The target is a cysteine methyltransferase from Arthrobacter.

Target sequence: MRSAADYQESVLDVARLIPPAFVLTYGDIAELLECGGPRQVGAAMSRSGSAAPWWRVIRAGGLPPRGLAGEAHPHYAAEGTPLRASGSGRGQDGDYAVDLRSARWAPSAEELGELTRIRERLRGPSETDTAPTLA

Starting binder sequence: QPRYDIRFLIKLRRFTKREARRQGNDRFSSEAIDEVFAEAFRRGLGLRELMRLVQRAFGFDNFDDLYRSFLRVLRA

In silico complex, binder last:
């Protein structure tokens, strides 16, 4: 049985695994969970408030969460998250973005195992072979 | 050599799923790709060696075509 609360908790569990100085996009999390899309991940993050390192889950293009660039910036500075100048010029999100080319999370084998366990808990026990079957 | 980050993993999963579907392979799983990725990361394998593991794990034919196709995905 999957519920909105189960999905929300899985999104938060992924976010909690992201190490300092690294980030994922909302779309990355949806892809890793194989469930929902970036909008659903964003809604889950929004409902959670400060339950997870929210600044490590960002918009496409490296943009901080909507309206939170000012609040996020001290976190990126403290963690050493790579930033770049943003050409957006729209104002409300500041003049910077996270440099996804270097800041996107590159998980260790152990971290990838944890991500797999989160996905499996959300989807229920898997009967899928852990190794591909050769034809 | 690309970084083996989450974007790379997602591209690898999507590419492999598409290729398995094209070849009529119904045994694809994301767990299997994650295991190949983790092995490549642990062993410090380059991209060519990683794609050999993918080819063997899923029984894909024509390694040179497979490899070139994935290079196009990475450059996109």
């Amino acid at each position: 049985m999957r519920s909105a609360a189960d999905y929300q908790e899985s999104v938060l569990d992924v976010a909690r695994l992201i190490p300092p100085a690294f980030v994922l996009t909302y779309g990355d999390i949806a892809e890793l969970l194989e469930c929902g899309g970036p909008r659903q991940v964003g809604a889950a993050m929004s409902r959670s408030g400060s339950a997870a390192p929210w600044w490590r889950v960002i918009r496409a293009g490296g943009l901080p969460p909507r309206g939170l660039a000012g609040e996020a910036h001290p976190h990126y500075a403290a963690e050493g998250t790579p930033l770049r100048a943003s050409g957006s010029g729209r104002g409300q999100d500041g003049d910077y973005a996270v440099d996804l080319r270097s800041a996107r999370w590159a998980p260790s084998a152990e971290e990838l195992g944890e991500l797999t366990r989160i996905r499996e808990r959300l989807r229920g026990p898997s009967e899928t072979d852990t190794a591909p079957t050769l034809a | 050599q690309p970084r083996y980050d989450i974007r790379f993993l997602i591209k690898l999963r999507r590419f492999t799923k598409r290729e398995a579907r094209r070849q009529g392979n119904d045994r694809f799983s994301s767990e299997a790709i994650d295991e190949v990725f983790a092995e490549a990361f642990r062993r410090g394998l380059g991209l060519r060696e990683l794609m050999r593991l993918v080819q063997r794990a899923f029984g894909f034919d024509n390694f040179d075509d497979l490899y070139r196709s994935f290079l196009r995905v990475l450059r996109a």

All structures and effects on binding described here are computed predictions, and none has been measured.

The first mutant carries R13H, in helix 1 of the binder, and is predicted to bind less well than the starting design, which serves as the initial reference. Binder R13 forms a salt bridge with target E34, although it also sits near the positive charge of target R119. Histidine hardly reaches either one. Being shorter and mostly uncharged, it probably gives up a useful ion pair without supplying a replacement.

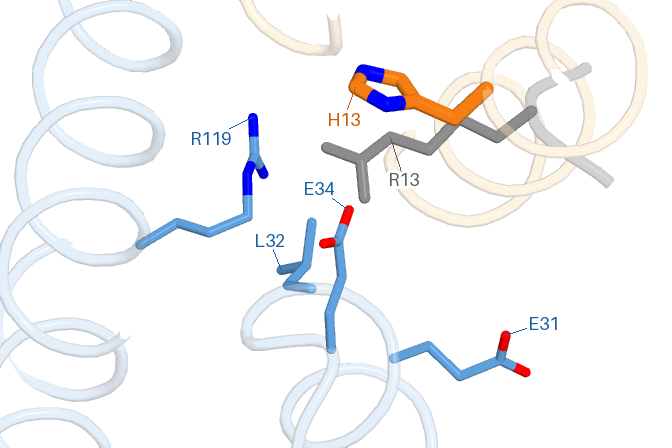
R13H near target E31, L32, E34 and R119, with the old side chain in gray, the new one in orange and target residues in blue. In every panel, a dashed line is a polar contact in that particular model; some don't hold up in repeat predictions, and the text doesn't count them.

S29Y, in the binder loop leading into helix 2, is predicted to be harmful. The serine has no lasting contact with the target, whereas the tyrosine lies against target T130, A131 and P132. These contacts do not explain the loss, but they show that covering more target surface need not improve a design.

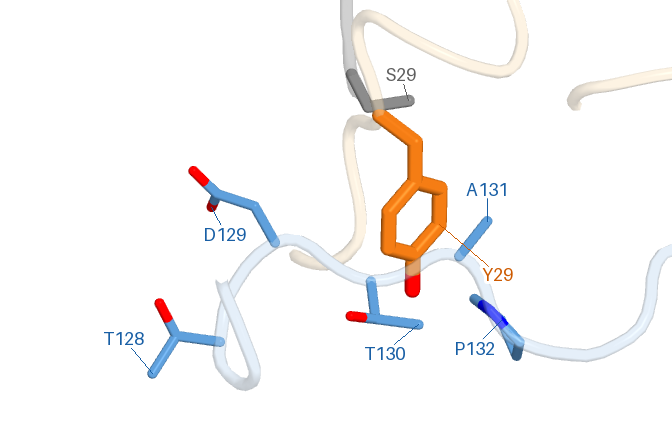
S29Y beside the target stretch from T128 to P132.

One position along, in helix 2, the S30Y mutant underperforms the reference in silico. Binder S30 hydrogen bonds to target E34. Tyrosine still makes such a bond and adds packing against target E34 and R119, but the salt bridge from binder R13 to target E34 disappears. A plausible reading is that the ring crowds a site that a small serine can share with the arginine.

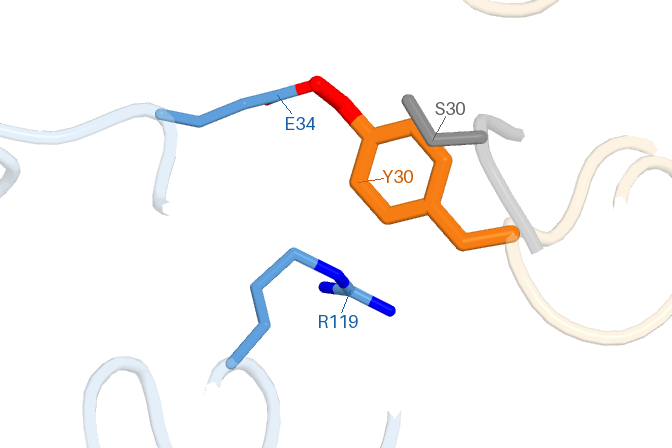
S30Y with target E34 and R119.

E31W, also in binder helix 2, leaves predicted affinity about where it was. The glutamate has mixed surroundings, with a salt bridge to target R119 and a like charge nearby in target E120. Tryptophan removes both the attraction and the repulsion and rests on target T116 and E120. Elsewhere, binder L9 meets target P107, binder R13 lies against target R119, and binder K17 pairs with target E34, which loses its hydrogen bond from binder S30. The gains and losses seem to cancel, and the mutation is not kept.

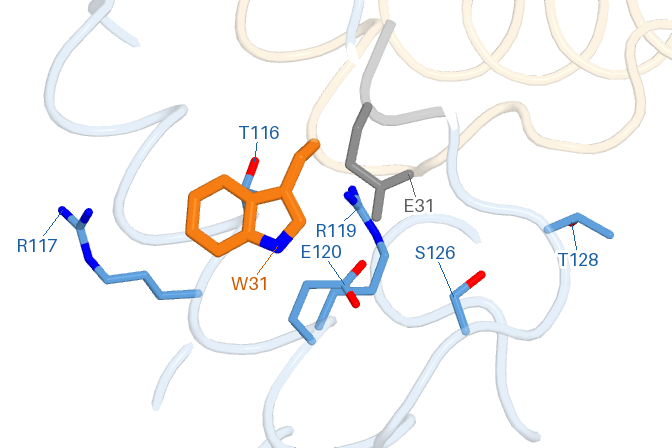
E31W among target T116, R119 and E120.

A smaller aromatic at the same position, E31F, is predicted to be neutral. Phenylalanine trades the glutamate's charge interactions for contact with target T116. Binder L9 and K17 again pick up target P107 and E34, respectively, and binder D34 reaches target T116, while binder F37 comes away from target L112. Neither ring offers a net advantage here, so the starting design remains the reference.

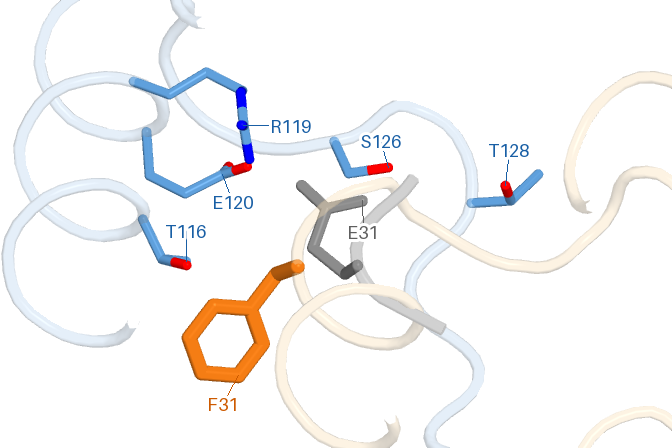
E31F with target T116, R119 and E120 nearby.

D5T, in the loop before binder helix 1, is predicted to be strongly deleterious. The aspartate sits against target R104 and A106, while threonine only grazes that stretch. Neighboring binder I6 also loses its contact with target D28, and a new hydrogen bond from binder R13 to the backbone of target L32 does not make up the difference. Threonine may fit this loop poorly because it branches close to the backbone, and it lacks a negative charge to complement target R104.

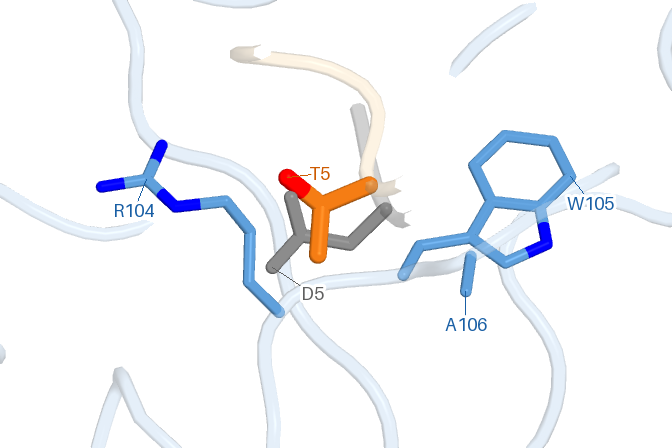
D5T alongside target R104, W105 and A106.

With R3T, in the same binder loop, predicted affinity is much lower. The arginine lies against target S102 and hydrogen bonds to the backbone of target R104, whereas threonine makes no persistent contact. It can form hydrogen bonds in principle, but is probably too short to reach this target loop.

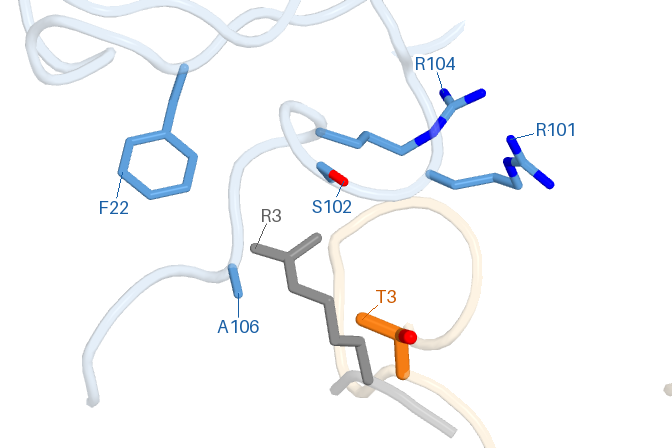
R3T near target F22, S102, R104 and A106.

F37A, in binder helix 2, is predicted to be beneficial and becomes the new reference. The phenylalanine packs against target L112, which alanine scarcely reaches, so the local change looks like a loss. However, binder L9 now contacts target P107, binder R13 hydrogen bonds to the backbone of target L32, and binder E31 rests on target E120, although binder I10 leaves target D28. Removing the bulky ring may let the surrounding residues settle more favorably against the target.

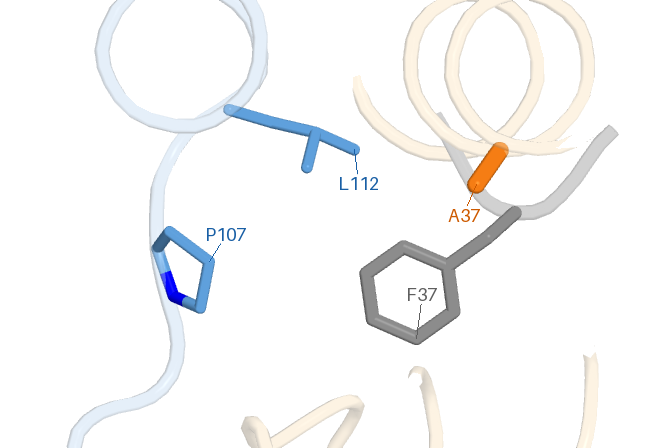
F37A facing target P107 and L112.

Adding E31R in helix 2 gives a mutant that outperforms the F37A reference in silico. In that reference, binder E31 touches target T116 and E120, putting negative charges close together. Arginine keeps the packing against target E120 and forms a salt bridge with it. Turning a repulsion into an attraction is the likely benefit, and is something the aromatics tried on the starting design cannot do. The reference now carries both F37A and E31R.

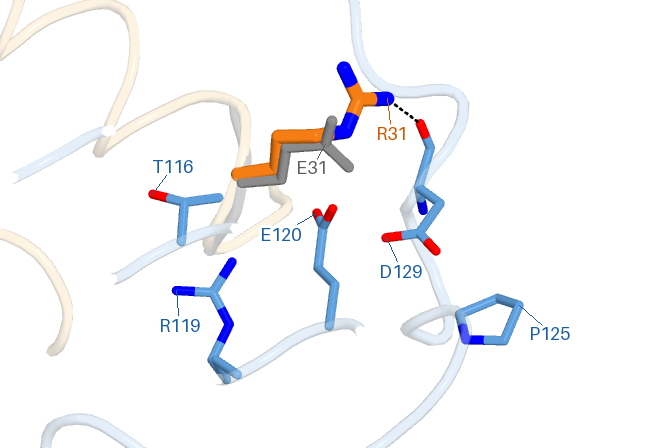
E31R amid target T116, R119, E120 and D129.

L9F, in binder helix 1, is predicted to be harmless but no improvement. Leucine contacts target P107 and L112, while phenylalanine keeps L112 and exchanges P107 for target L32. Target E34 also gains packing from binder R13 and a salt bridge from binder K17. This nonpolar patch appears to accept either side chain, and the reference keeps its leucine.

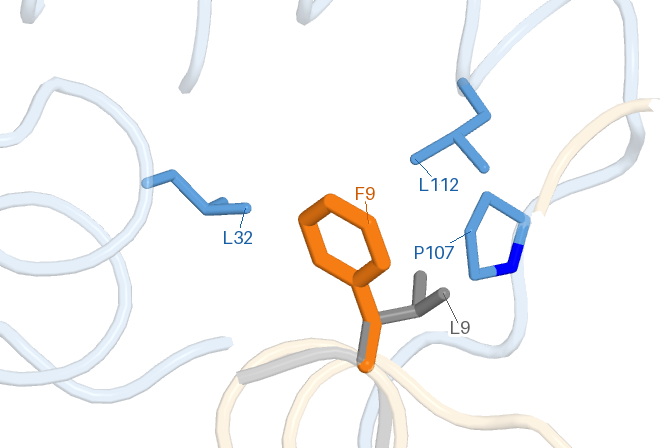
L9F against target L32, P107 and L112.

The charge reversal R13E, in helix 1, performs about as well as the reference in silico. Binder R13 bonds to the backbone of target L32 and pairs with target E34, at the price of sitting near target R119. Glutamate inverts this arrangement, pairing with R119 and facing a like charge in E34. The binder also shifts: its R7 gains salt bridges to target D28 and E31 and its I10 meets target L32, while its I6 and S30 lose target D28 and E34, respectively. Either charge can find a partner here, which may be what histidine lacks, though the shift complicates the comparison. R13E is not carried forward.

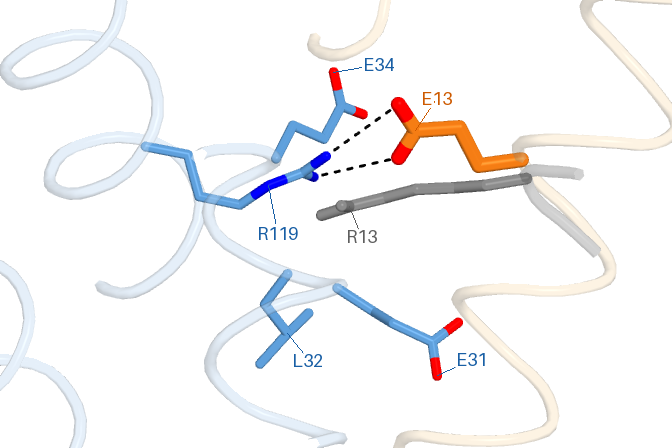
R13E with target E31, L32, E34 and R119.

R56S, in binder helix 3, makes no appreciable difference to predicted affinity. Neither arginine nor serine holds a contact with the target, as would be expected for a position outside the interface. The reference is unchanged.

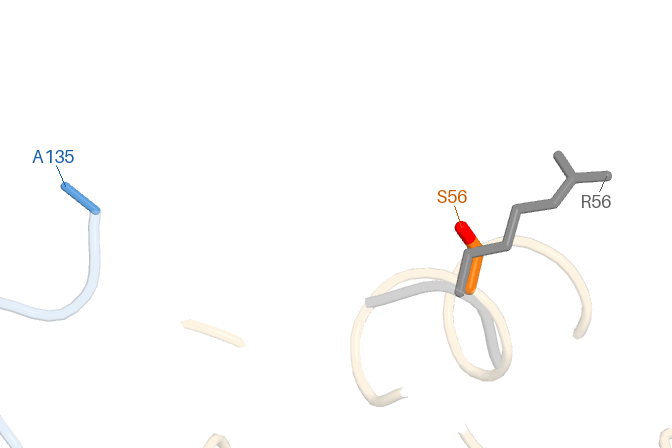
R56S shown with target A135.

Y4I, in the loop before binder helix 1, is predicted to be very harmful. Tyrosine only brushes target A106 and P107, whereas isoleucine packs against target P107 and L112 and makes a main-chain hydrogen bond with P107. Those gains come with a repositioned binder. Its R3 moves from the backbone of target R104 to A106, its D5 loses target R104 and A106, and its R7 pairs with target D28. Disturbing the original placement of R3 and D5 probably costs more than the new contacts return.

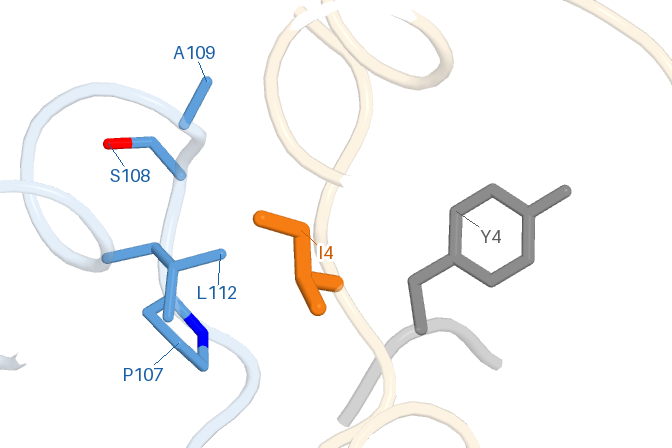
Y4I near target P107, S108, A109 and L112.

Predicted affinity falls with E35P, in binder helix 2. The glutamate has no stable target contact, and proline only skims target L134. Binder F28 gains contact with target T130, and binder S29 and R31 with target D129, but the salt bridge between binder R13 and target E34 is lost. Proline lacks the backbone NH used in helical hydrogen bonding, so distortion of helix 2 is a reasonable suspect.

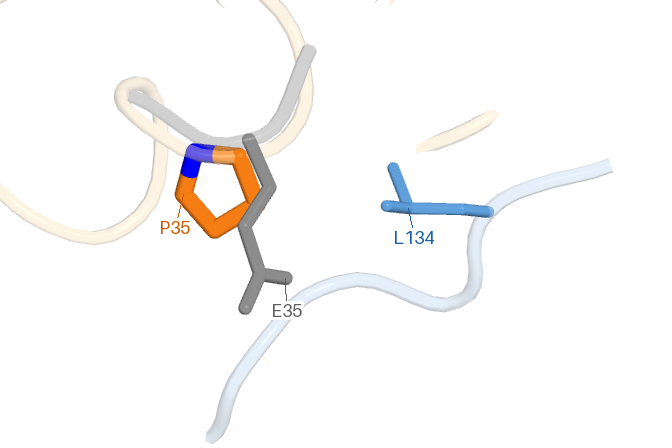
E35P beside target L134.

R3I puts a branched nonpolar residue in the binder's N-terminal loop and is predicted to be deleterious. Isoleucine makes only glancing contact with target A106, in place of the arginine's packing against target S102 and its hydrogen bond to the target R104 backbone. The penalty is smaller than for R3T, albeit against a different reference. Both results suggest that this position needs reach together with a hydrogen bond donor.

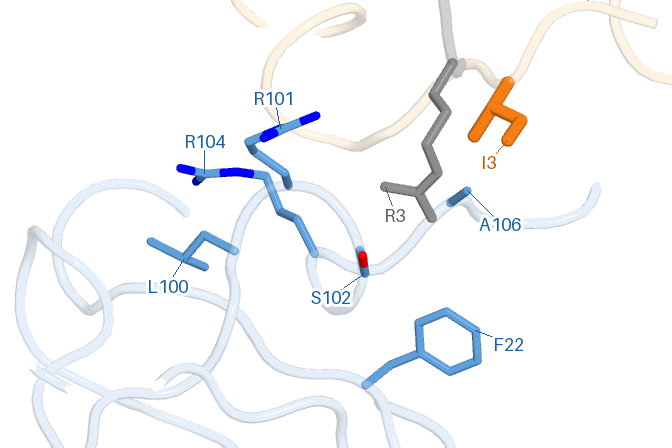
R3I among target F22, S102, R104 and A106.

The I6Y mutant, altered at the start of binder helix 1, underperforms by a wide margin in silico. Isoleucine nestles among target L24, D28, L32, W105 and P107, and its backbone hydrogen bonds to that of W105. With tyrosine, the binder cannot be placed reliably, so there are no new contacts to interpret. The larger ring and its hydroxyl presumably do not fit this mostly nonpolar pocket.

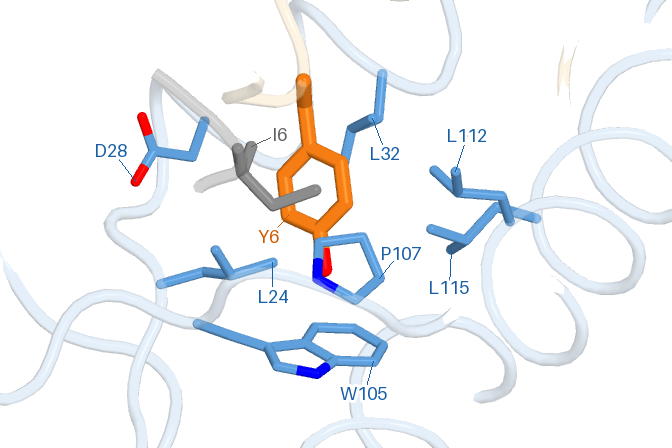
I6Y with target L24, D28, L32, W105 and P107.

S29E, in the loop before binder helix 2, has lower predicted affinity than the reference. Serine is only marginally in touch with target S126, D129 and A131, as is glutamate with target D129 and T130. Binder R7 and K17 gain salt bridges to target E31 and E34, respectively, and binder R13 meets target R119. However, the hydrogen bonds from binder R13 to the target L32 backbone and from binder S30 to target E34 are lost. Since tyrosine also fares poorly here, the loop may prefer a small residue.

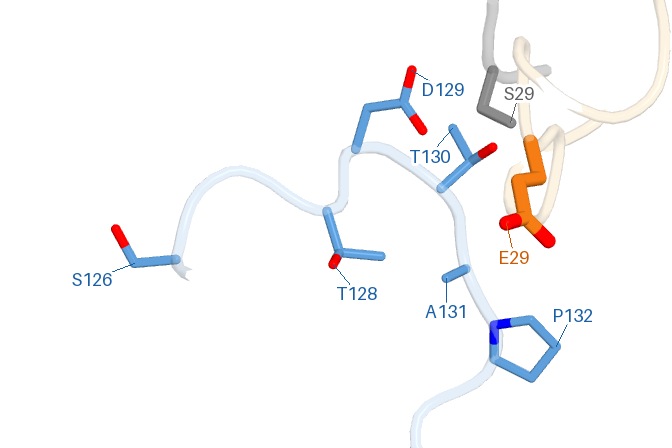
S29E near target S126, D129, T130 and A131.

The best design of the series combines F37A and E31R, and it far outperforms the starting design in silico, with a confidently predicted interface.

Its sequence is: QPRYDIRFLIKLRRFTKREARRQGNDRFSSRAIDEVAAEAFRRGLGLRELMRLVQRAFGFDNFDDLYRSFLRVLRA

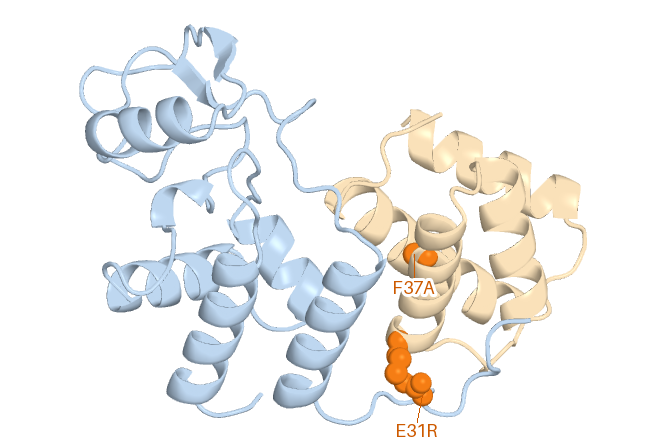
The whole final complex, with the target in pale blue, the binder in pale orange and the side chains changed by E31R and F37A as orange spheres.

For this target, the predictions favor above all an undisturbed N-terminal segment on the binder. That means an isoleucine at position 6 in the pocket around target L24, L32, W105 and P107, an aspartate at 5 against target R104 and A106, and a long hydrogen bond donor at 3 to reach the target R104 backbone. Binder Y4 is worth keeping too, despite its slight contact. Nearby, position 9 accepts leucine or phenylalanine against target L112.

Around the target's charged residues, the predictions favor complementary partners: a charged side chain at binder position 13 that can pair with target E34 or R119, a small hydrogen bonding serine at 30, and arginine at 31 opposite target E120. Along helix 2, alanine is preferred to phenylalanine at 37. In the best design, binder D34 engages target L112, T116 and R119, binder A38, F41 and R42 cover target A109, and binder R27 rests on target A131 and P132, although no mutant tests these positions.

The changes to avoid, on these predictions, are shorter branched residues at binder position 3, threonine at 5, tyrosine at 6 or 30, histidine at 13, larger side chains at 29 and proline at 35. A new contact is best judged together with what the rest of the interface gives up to make it.